# Nanobody variants against a Streptomyces peptidoglycan-binding protein

The target is a peptidoglycan-binding protein from an unclassified Streptomyces, possibly a single domain of it: MLSVGSRGPDVVDLQQRLQGIGLYTGAADGYFDVSLQTALRRYQTARNIPQEDGAYGPLTRVVLTAETG

The starting nanobody, numbered sequentially along its chain: EVQLVESGGGLVQPGGSLRLSCAASGYTFSKMILGWYRQAPGKGREFVAAIASPSNAEYADSVKGRFTISRDNSKNTVYLQMNSLRAEDTAVYYCAAYEIGLPLTSYWGQGTQVTVSS

Predicted structure:
Amino acid sequence: MLSVGSRGPDVVDLQQRLQGIGLYTGAADGYFDVSLQTALRRYQTARNIPQEDGAYGPLTRVVLTAETG
Amino acid sequence: EVQLVESGGGLVQPGGSLRLSCAASGYTFSKMILGWYRQAPGKGREFVAAIASPSNAEYADSVKGRFTISRDNSKNTVYLQMNSLRAEDTAVYYCAAYEIGLPLTSYWGQGTQVTVSS
Repeated sequence: MLSVGSRGPDVVDLQQRLQGIGLYTGAADGYFDVSLQTALRRYQTARNIPQEDGAYGPLTRVVLTAETG
Repeated sequence: EVQLVESGGGLVQPGGSLRLSCAASGYTFSKMILGWYRQAPGKGREFVAAIASPSNAEYADSVKGRFTISRDNSKNTVYLQMNSLRAEDTAVYYCAAYEIGLPLTSYWGQGTQVTVSS
């Protein structure tokens, strides 16, 4: 699970996927900050994923990866 | 209307295995994300596993390495292979389906009981 303060290549992948669907406008720098959390919450709200609010957990990962391919 | 029917639950000893099945009807299966949740007595519903494709599946940490989710689009069926079962896996297991690209409308089955007891 990734959340605010997480770092690394999994965060880069998340940032790039959210950039690709227009929800994240920051750099894909591998640092999970509040702007990434905000973008992730917008995605989760739009897809009705209430369980992982602002954290990149297994359900959000499956859904986002399926959508962004 | 999407309908989901679980089967394969039962009583099993610790260390044993069960395979759950969930058959979907009423519509095209291939664009859905499929998952398993469970609910033990007195607890909230807990994520177990979800799958979109053979290369896109995720698991709760508590079941990683023991449970495997898979899908057969030709039979409109999702499976949960449960190995090395423990007492804490005792729960009602629910199949869930989510449609990609829309607000996720979750479709749920009625559940199948899994009991792990010696």

Every structure and effect on binding described here is a computed prediction, not a measurement.

## A50S and G101S

In the binder, A50 of CDR2 rests against target V62, and G101 of CDR3 grazes target R47. What happens when both become serine?

Predicted binding is far weaker than for the starting design, which remains the current lead. The variant has no reliable placement on the target. A hydroxyl may suit the greasy V62 poorly, but either change could be responsible.

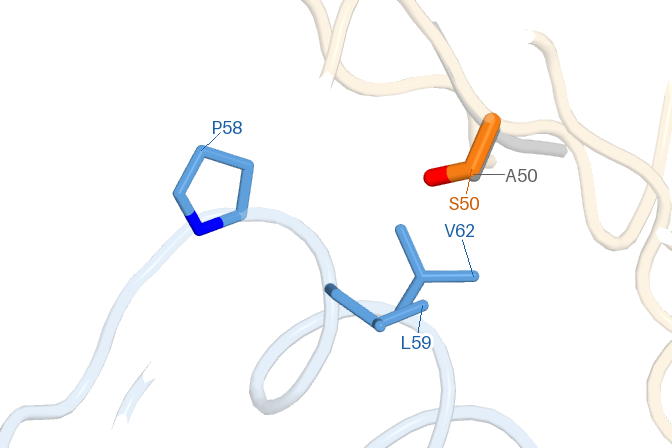
A50S near target P58, L59 and V62, with the old side chain gray, the new one orange and target residues blue. Here and below, any dashes link polar atoms that lie close in one sampled model; the discussion ignores those that don't recur across predictions.

## A50K and N56I

Binder A50 touches target V62, while its CDR2 neighbor N56 hydrogen-bonds to the V62 backbone and lies against V62 and T65. How do lysine and isoleucine fare here?

The variant ranks far lower and is dropped, its binding mode uncertain. Lysine may crowd a nonpolar spot with a charge, and isoleucine's side chain cannot form the hydrogen bond.

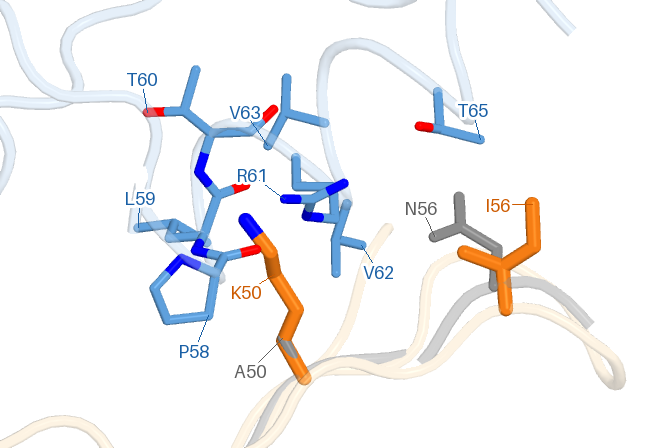
A50K and N56I laid onto the earlier design's pose, beside target residues P58 through V63 and T65.

## N56W and L104N

Binder N56 bonds to target V62's backbone. In CDR3, L104 contacts target R47 and I49 and makes backbone hydrogen bonds with R47 and N48. What follows from tryptophan at 56 and asparagine at 104?

The result is a predicted loss, so the starting design stays. No dependable pose emerges. Disturbing two separate hydrogen-bonding sites may be the cause, though their shares are unknown.

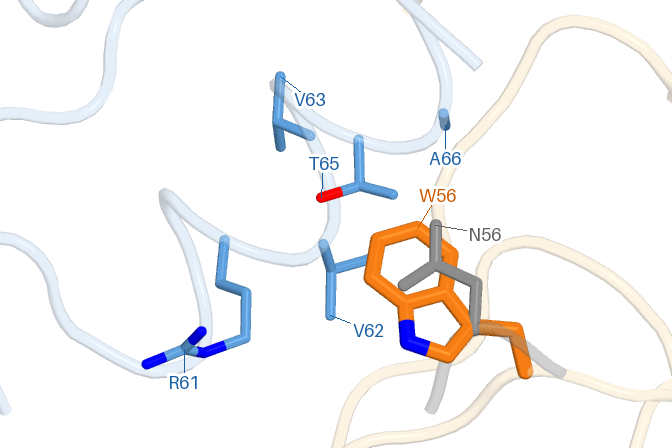
N56W beside target R61, V62, V63, T65 and A66.

## P103H

Binder P103 in CDR3 only brushes target A46, R47 and N48. Does histidine make a difference?

The variant scores level with the current lead and is not kept. H103 finds no steady partner, and binder I100 loses contact with target A66 and E67. Position 103 seems to contribute little.

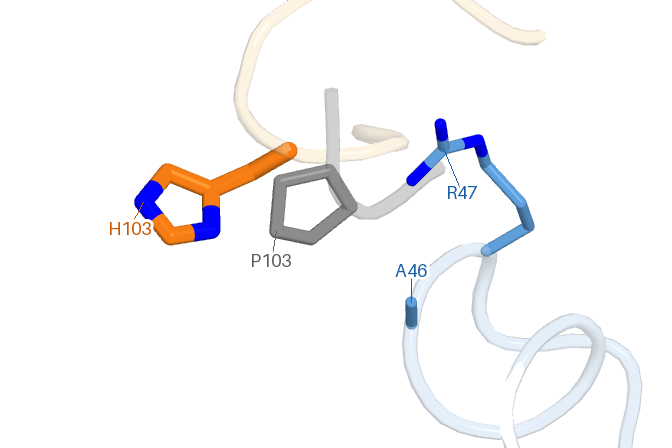
P103H near target A46 and R47.

## A50E and N56I

Binder A50 and N56 both meet target V62, the latter with a hydrogen bond. What does glutamate at 50 do alongside isoleucine at 56?

This variant scores far below the current lead and is set aside, with no trustworthy pose. Either charge at 50 has now accompanied a large predicted loss, but both variants carry N56I, which could account for it alone.

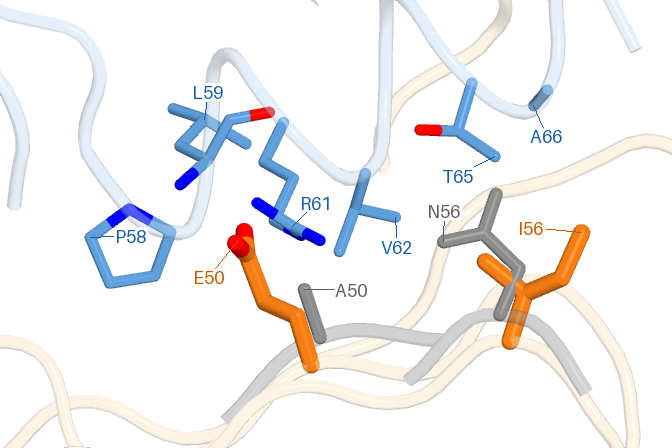
A50E and N56I with target P58, L59, R61, V62, T65 and A66.

## S53N and L102R

Binder S53 in CDR2 has no steady target contact, and L102 in CDR3 skims target R47. Do asparagine and arginine alter the picture?

Predicted binding is essentially unchanged, and neither change is retained. N53 stays free and R102 still only skims R47, which probably explains the indifference. Binder I100 loses target E67, and L104 loses its backbone bond with R47, at no evident cost.

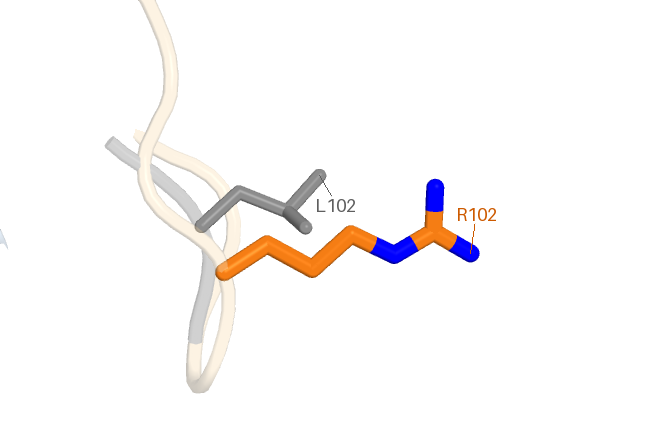
L102R, with no target residue close enough to be drawn.

## G101S and P103S

Binder G101 lightly touches target R47, and P103 lightly touches A46, R47 and N48. How does a pair of serines compare?

It ranks about even, leaving the current lead in place. Neither serine holds a contact, and the binder loses I100's contact with target A66 and L104's backbone bond with R47. Since G101S is tolerated here, A50S becomes the likelier cause of the first variant's loss.

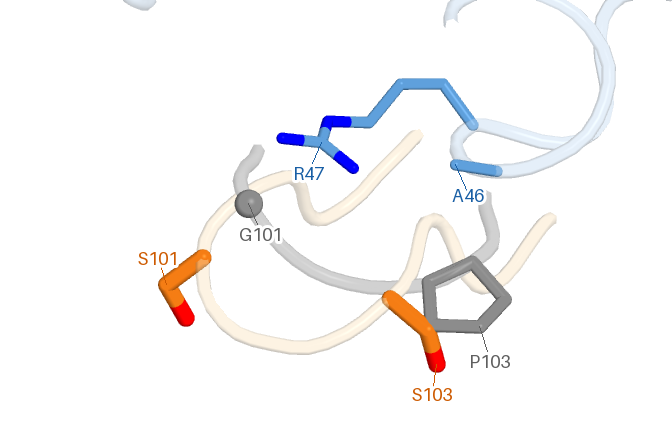
P103S and G101S near target A46 and R47.

## Y98F and L102P

In the binder's CDR3, Y98 has no steady partner and L102 grazes target R47. What comes of phenylalanine at 98 and proline at 102?

Predicted binding is stronger, and this variant becomes the current lead. F98 settles against target L59, and P102 brushes A46. Binder framework residue R45 gains a backbone hydrogen bond to target Q51, while binder A50 loses V62. Shedding the hydroxyl may suit the ring to a nonpolar neighbor, and proline may stiffen the loop, but the credit cannot be divided.

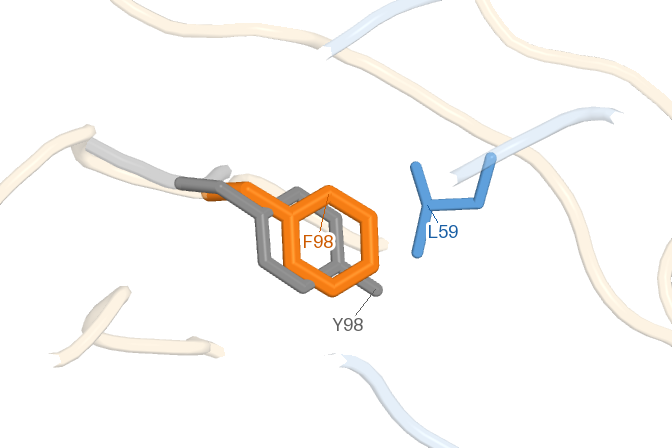
Y98F beside target L59.

## F98V and I100Q

Binder F98 now lies against target L59, while I100 in CDR3 just reaches V63 and A66. How do valine and glutamine perform in their places?

A large predicted loss follows, and the pair is discarded. The variant cannot be placed with confidence. Valine may be too short to reach L59, and glutamine may be too polar for V63 and A66.

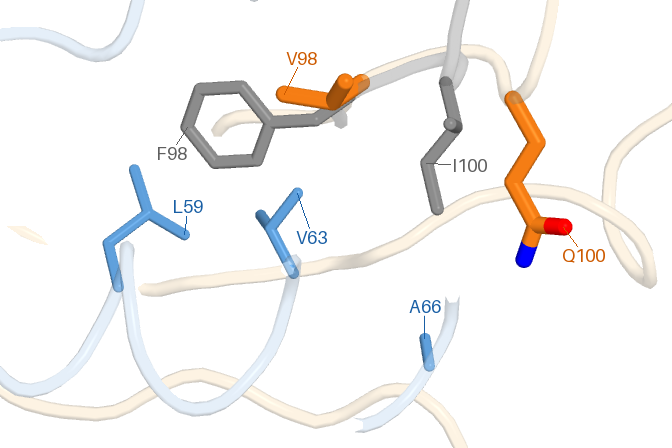
I100Q and F98V laid onto the earlier design's pose, with target L59, V63 and A66.

## L104G

Binder L104 touches target R47 and V63 and shares a backbone-to-backbone hydrogen bond with R47. What if its side chain is removed?

The variant scores far above the current lead and replaces it. G104 makes a backbone hydrogen bond to target N48, and both binder F98 and framework W108 gain contact with target P50. Leucine may have held CDR3 in an arrangement that kept these rings from P50, so giving up a local contact could improve the wider fit.

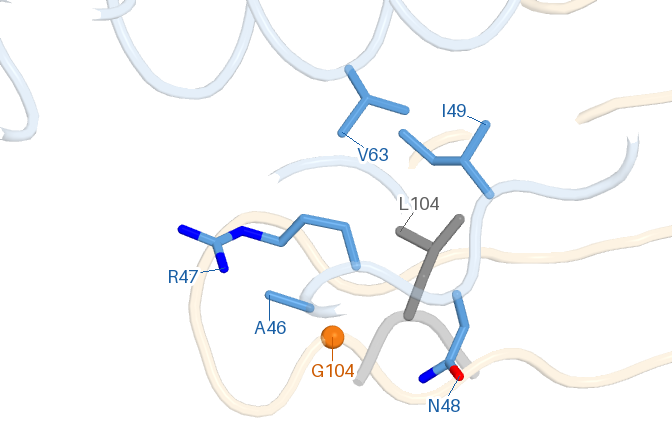
L104G among target A46, R47, N48, I49 and V63.

## S106K

Binder S106, late in CDR3, makes only glancing contact with target N48. What does a lysine do there?

Predicted binding is much weaker, so serine stays. K106 hydrogen-bonds to the N48 backbone, and binder I33 and A50 gain target A66 and V62, respectively. However, binder Y37 and F98 both lose target P50, and G104 loses its bond to N48. The long side chain seems to shift the binder off more valuable contacts.

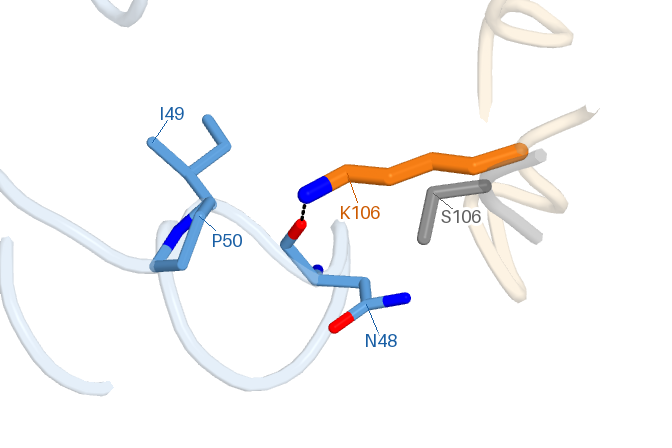
S106K beside target N48, I49 and P50.

## I33V

Binder I33 in CDR1 sits against target V62 and V63. Does trimming it to valine matter?

It brings a predicted gain, and V33 is carried into the current lead. Valine touches the same two residues, so the contacts do not explain the result. A shorter side chain may simply fit more easily against this helix.

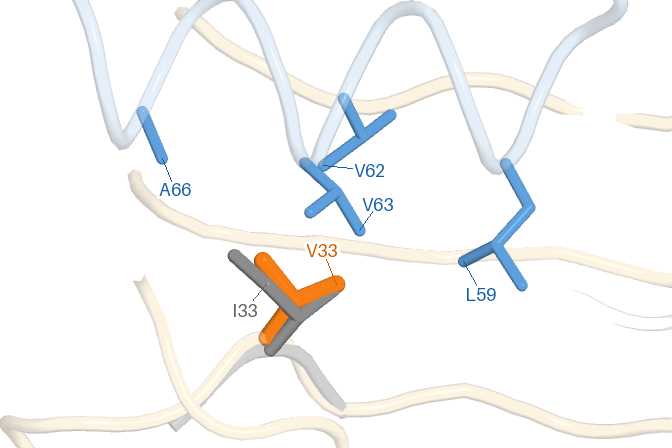
I33V with target L59, V62, V63 and A66.

## G104Y

Binder G104 offers a backbone hydrogen bond to target N48. How does tyrosine compare?

The two rank about equally, and glycine is kept. Y104 preserves the bond and leans on target R47, while binder P102 loses R47 and Y37 loses L59. These exchanges may cancel out. Position 104 evidently has room for a ring, so size alone does not explain leucine's lower rank.

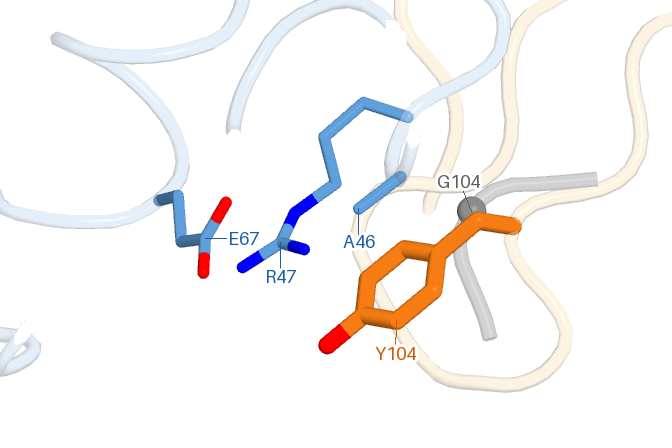
G104Y near target A46, R47 and E67.

## E58L

Binder E58 in CDR2 contacts target P58, R61 and V62 and forms a salt bridge with R61. What is the effect of leucine?

The variant ranks far lower, and glutamate remains. L58 touches all three residues but cannot pair with the arginine's charge. Binder N56 also trades its close packing with target T65 for a hydrogen bond. With the other contacts at 58 preserved, the missing salt bridge is the likely cause.

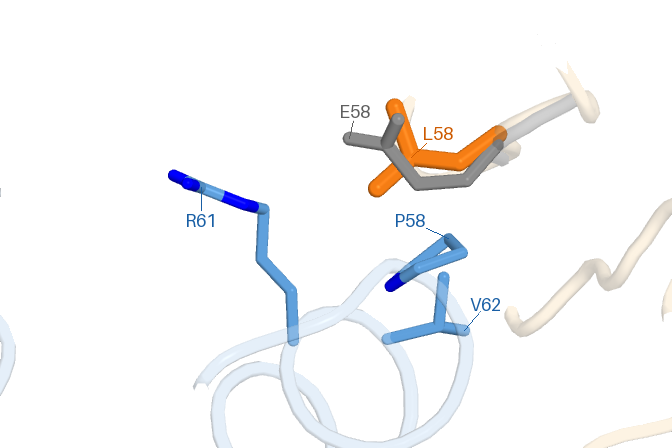
E58L facing target P58, R61 and V62.

## A52S

Binder A52 in CDR2 is in faint contact with target V62 and A66. Does adding a hydroxyl matter?

Predicted binding holds steady, and the change is not adopted. S52 makes the same faint contacts, suggesting that this edge position accepts either small residue.

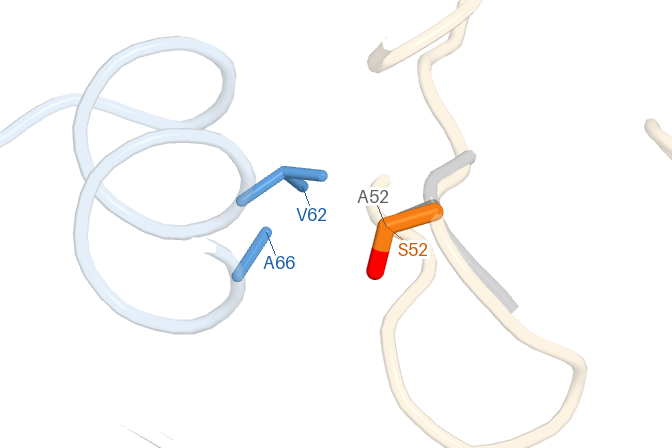
A52S near target V62 and A66.

## G101Y

Binder G101 grazes target R47 and E67. What happens with tyrosine in its place?

This variant scores below the current lead and is dropped. Y101 merely grazes E67, and binder P103 takes over P102's contact with R47. Serine was tolerated here in an earlier pair, so the bulky ring may be rearranging the loop while adding little contact.

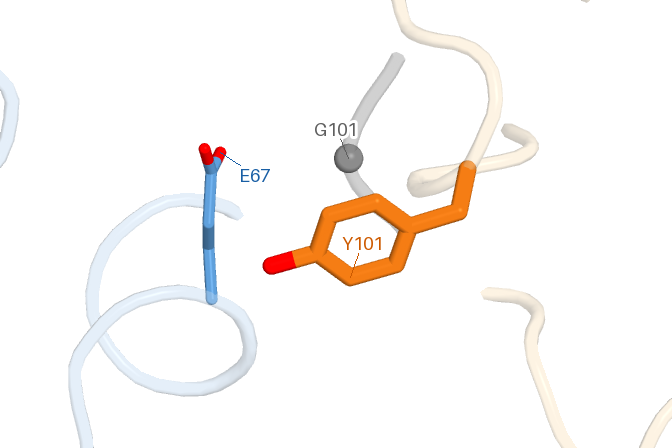
G101Y near target E67, with the old binder laid onto the new pose.

## V33S

Binder V33 nestles against target V62 and V63. How does serine fare?

There is no clear predicted change, and valine stays. S33 only brushes V62, V63 and A66. Since both smaller residues do well where isoleucine once stood, avoiding crowding may matter more than nonpolar contact at 33.

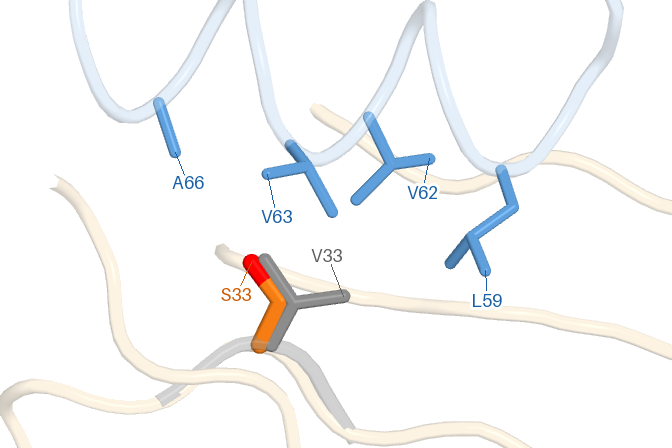
V33S with target L59, V62, V63 and A66.

## G104K

Binder G104 bonds through its backbone to target N48. What does lysine bring to this position?

Predicted binding is weaker, so glycine is retained. K104 keeps the bond and lies against target R47, which binder P102 no longer contacts. Tyrosine made similar contacts without penalty, pointing to repulsion between the positive lysine and arginine.

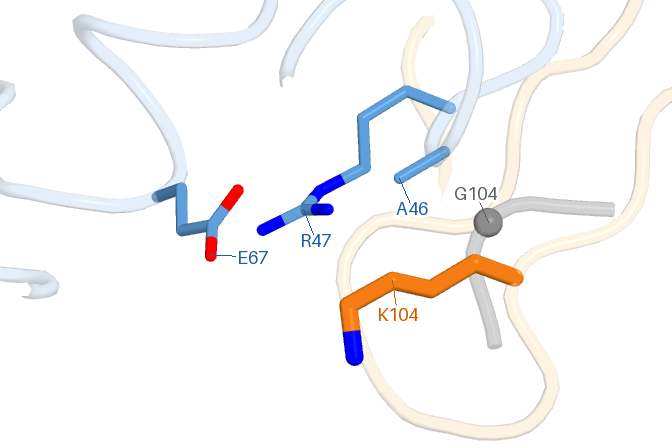
G104K near target A46, R47 and E67.

## The final design and what the target wants

The best design carries I33V, Y98F, L102P and L104G, and ranks far above the start with a confidently predicted interface: EVQLVESGGGLVQPGGSLRLSCAASGYTFSKMVLGWYRQAPGKGREFVAAIASPSNAEYADSVKGRFTISRDNSKNTVYLQMNSLRAEDTAVYYCAAFEIGPPGTSYWGQGTQVTVSS

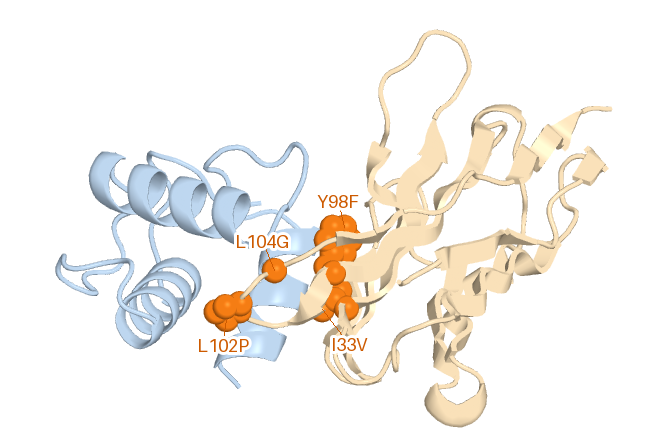
The final complex, with the target pale blue, the binder pale orange and side chains that differ from the start as orange spheres.

The predictions favor nonpolar cover for the target's helical patch of P58, L59, V62 and V63, and for P50 in its loop. Aromatic binder residues supply much of it: F47 meets P58 and L59, Y37 and F98 meet P50 and L59, and W108 meets P50. Beside target V62, the predictions favor valine or serine at binder 33. They also support keeping alanine at 50 and isoleucine at 100, which reaches target A66 and E67, although these two were changed only in pairs.

Among polar contacts, the clearest preference is for an acidic side chain at binder 58 to pair with target R61. Binder N56 bonds to the V62 backbone, and every variant replacing it ranks lower, always with a second change. Binder R45 and G104 add backbone hydrogen bonds to target Q51 and N48. Glycine or tyrosine suits 104, while P102 rests on target R47.

The predictions argue against losing the salt bridge, placing leucine or a positive charge at binder 104, putting a bulky ring at 101, or introducing a lysine at 106 that costs contact with target P50.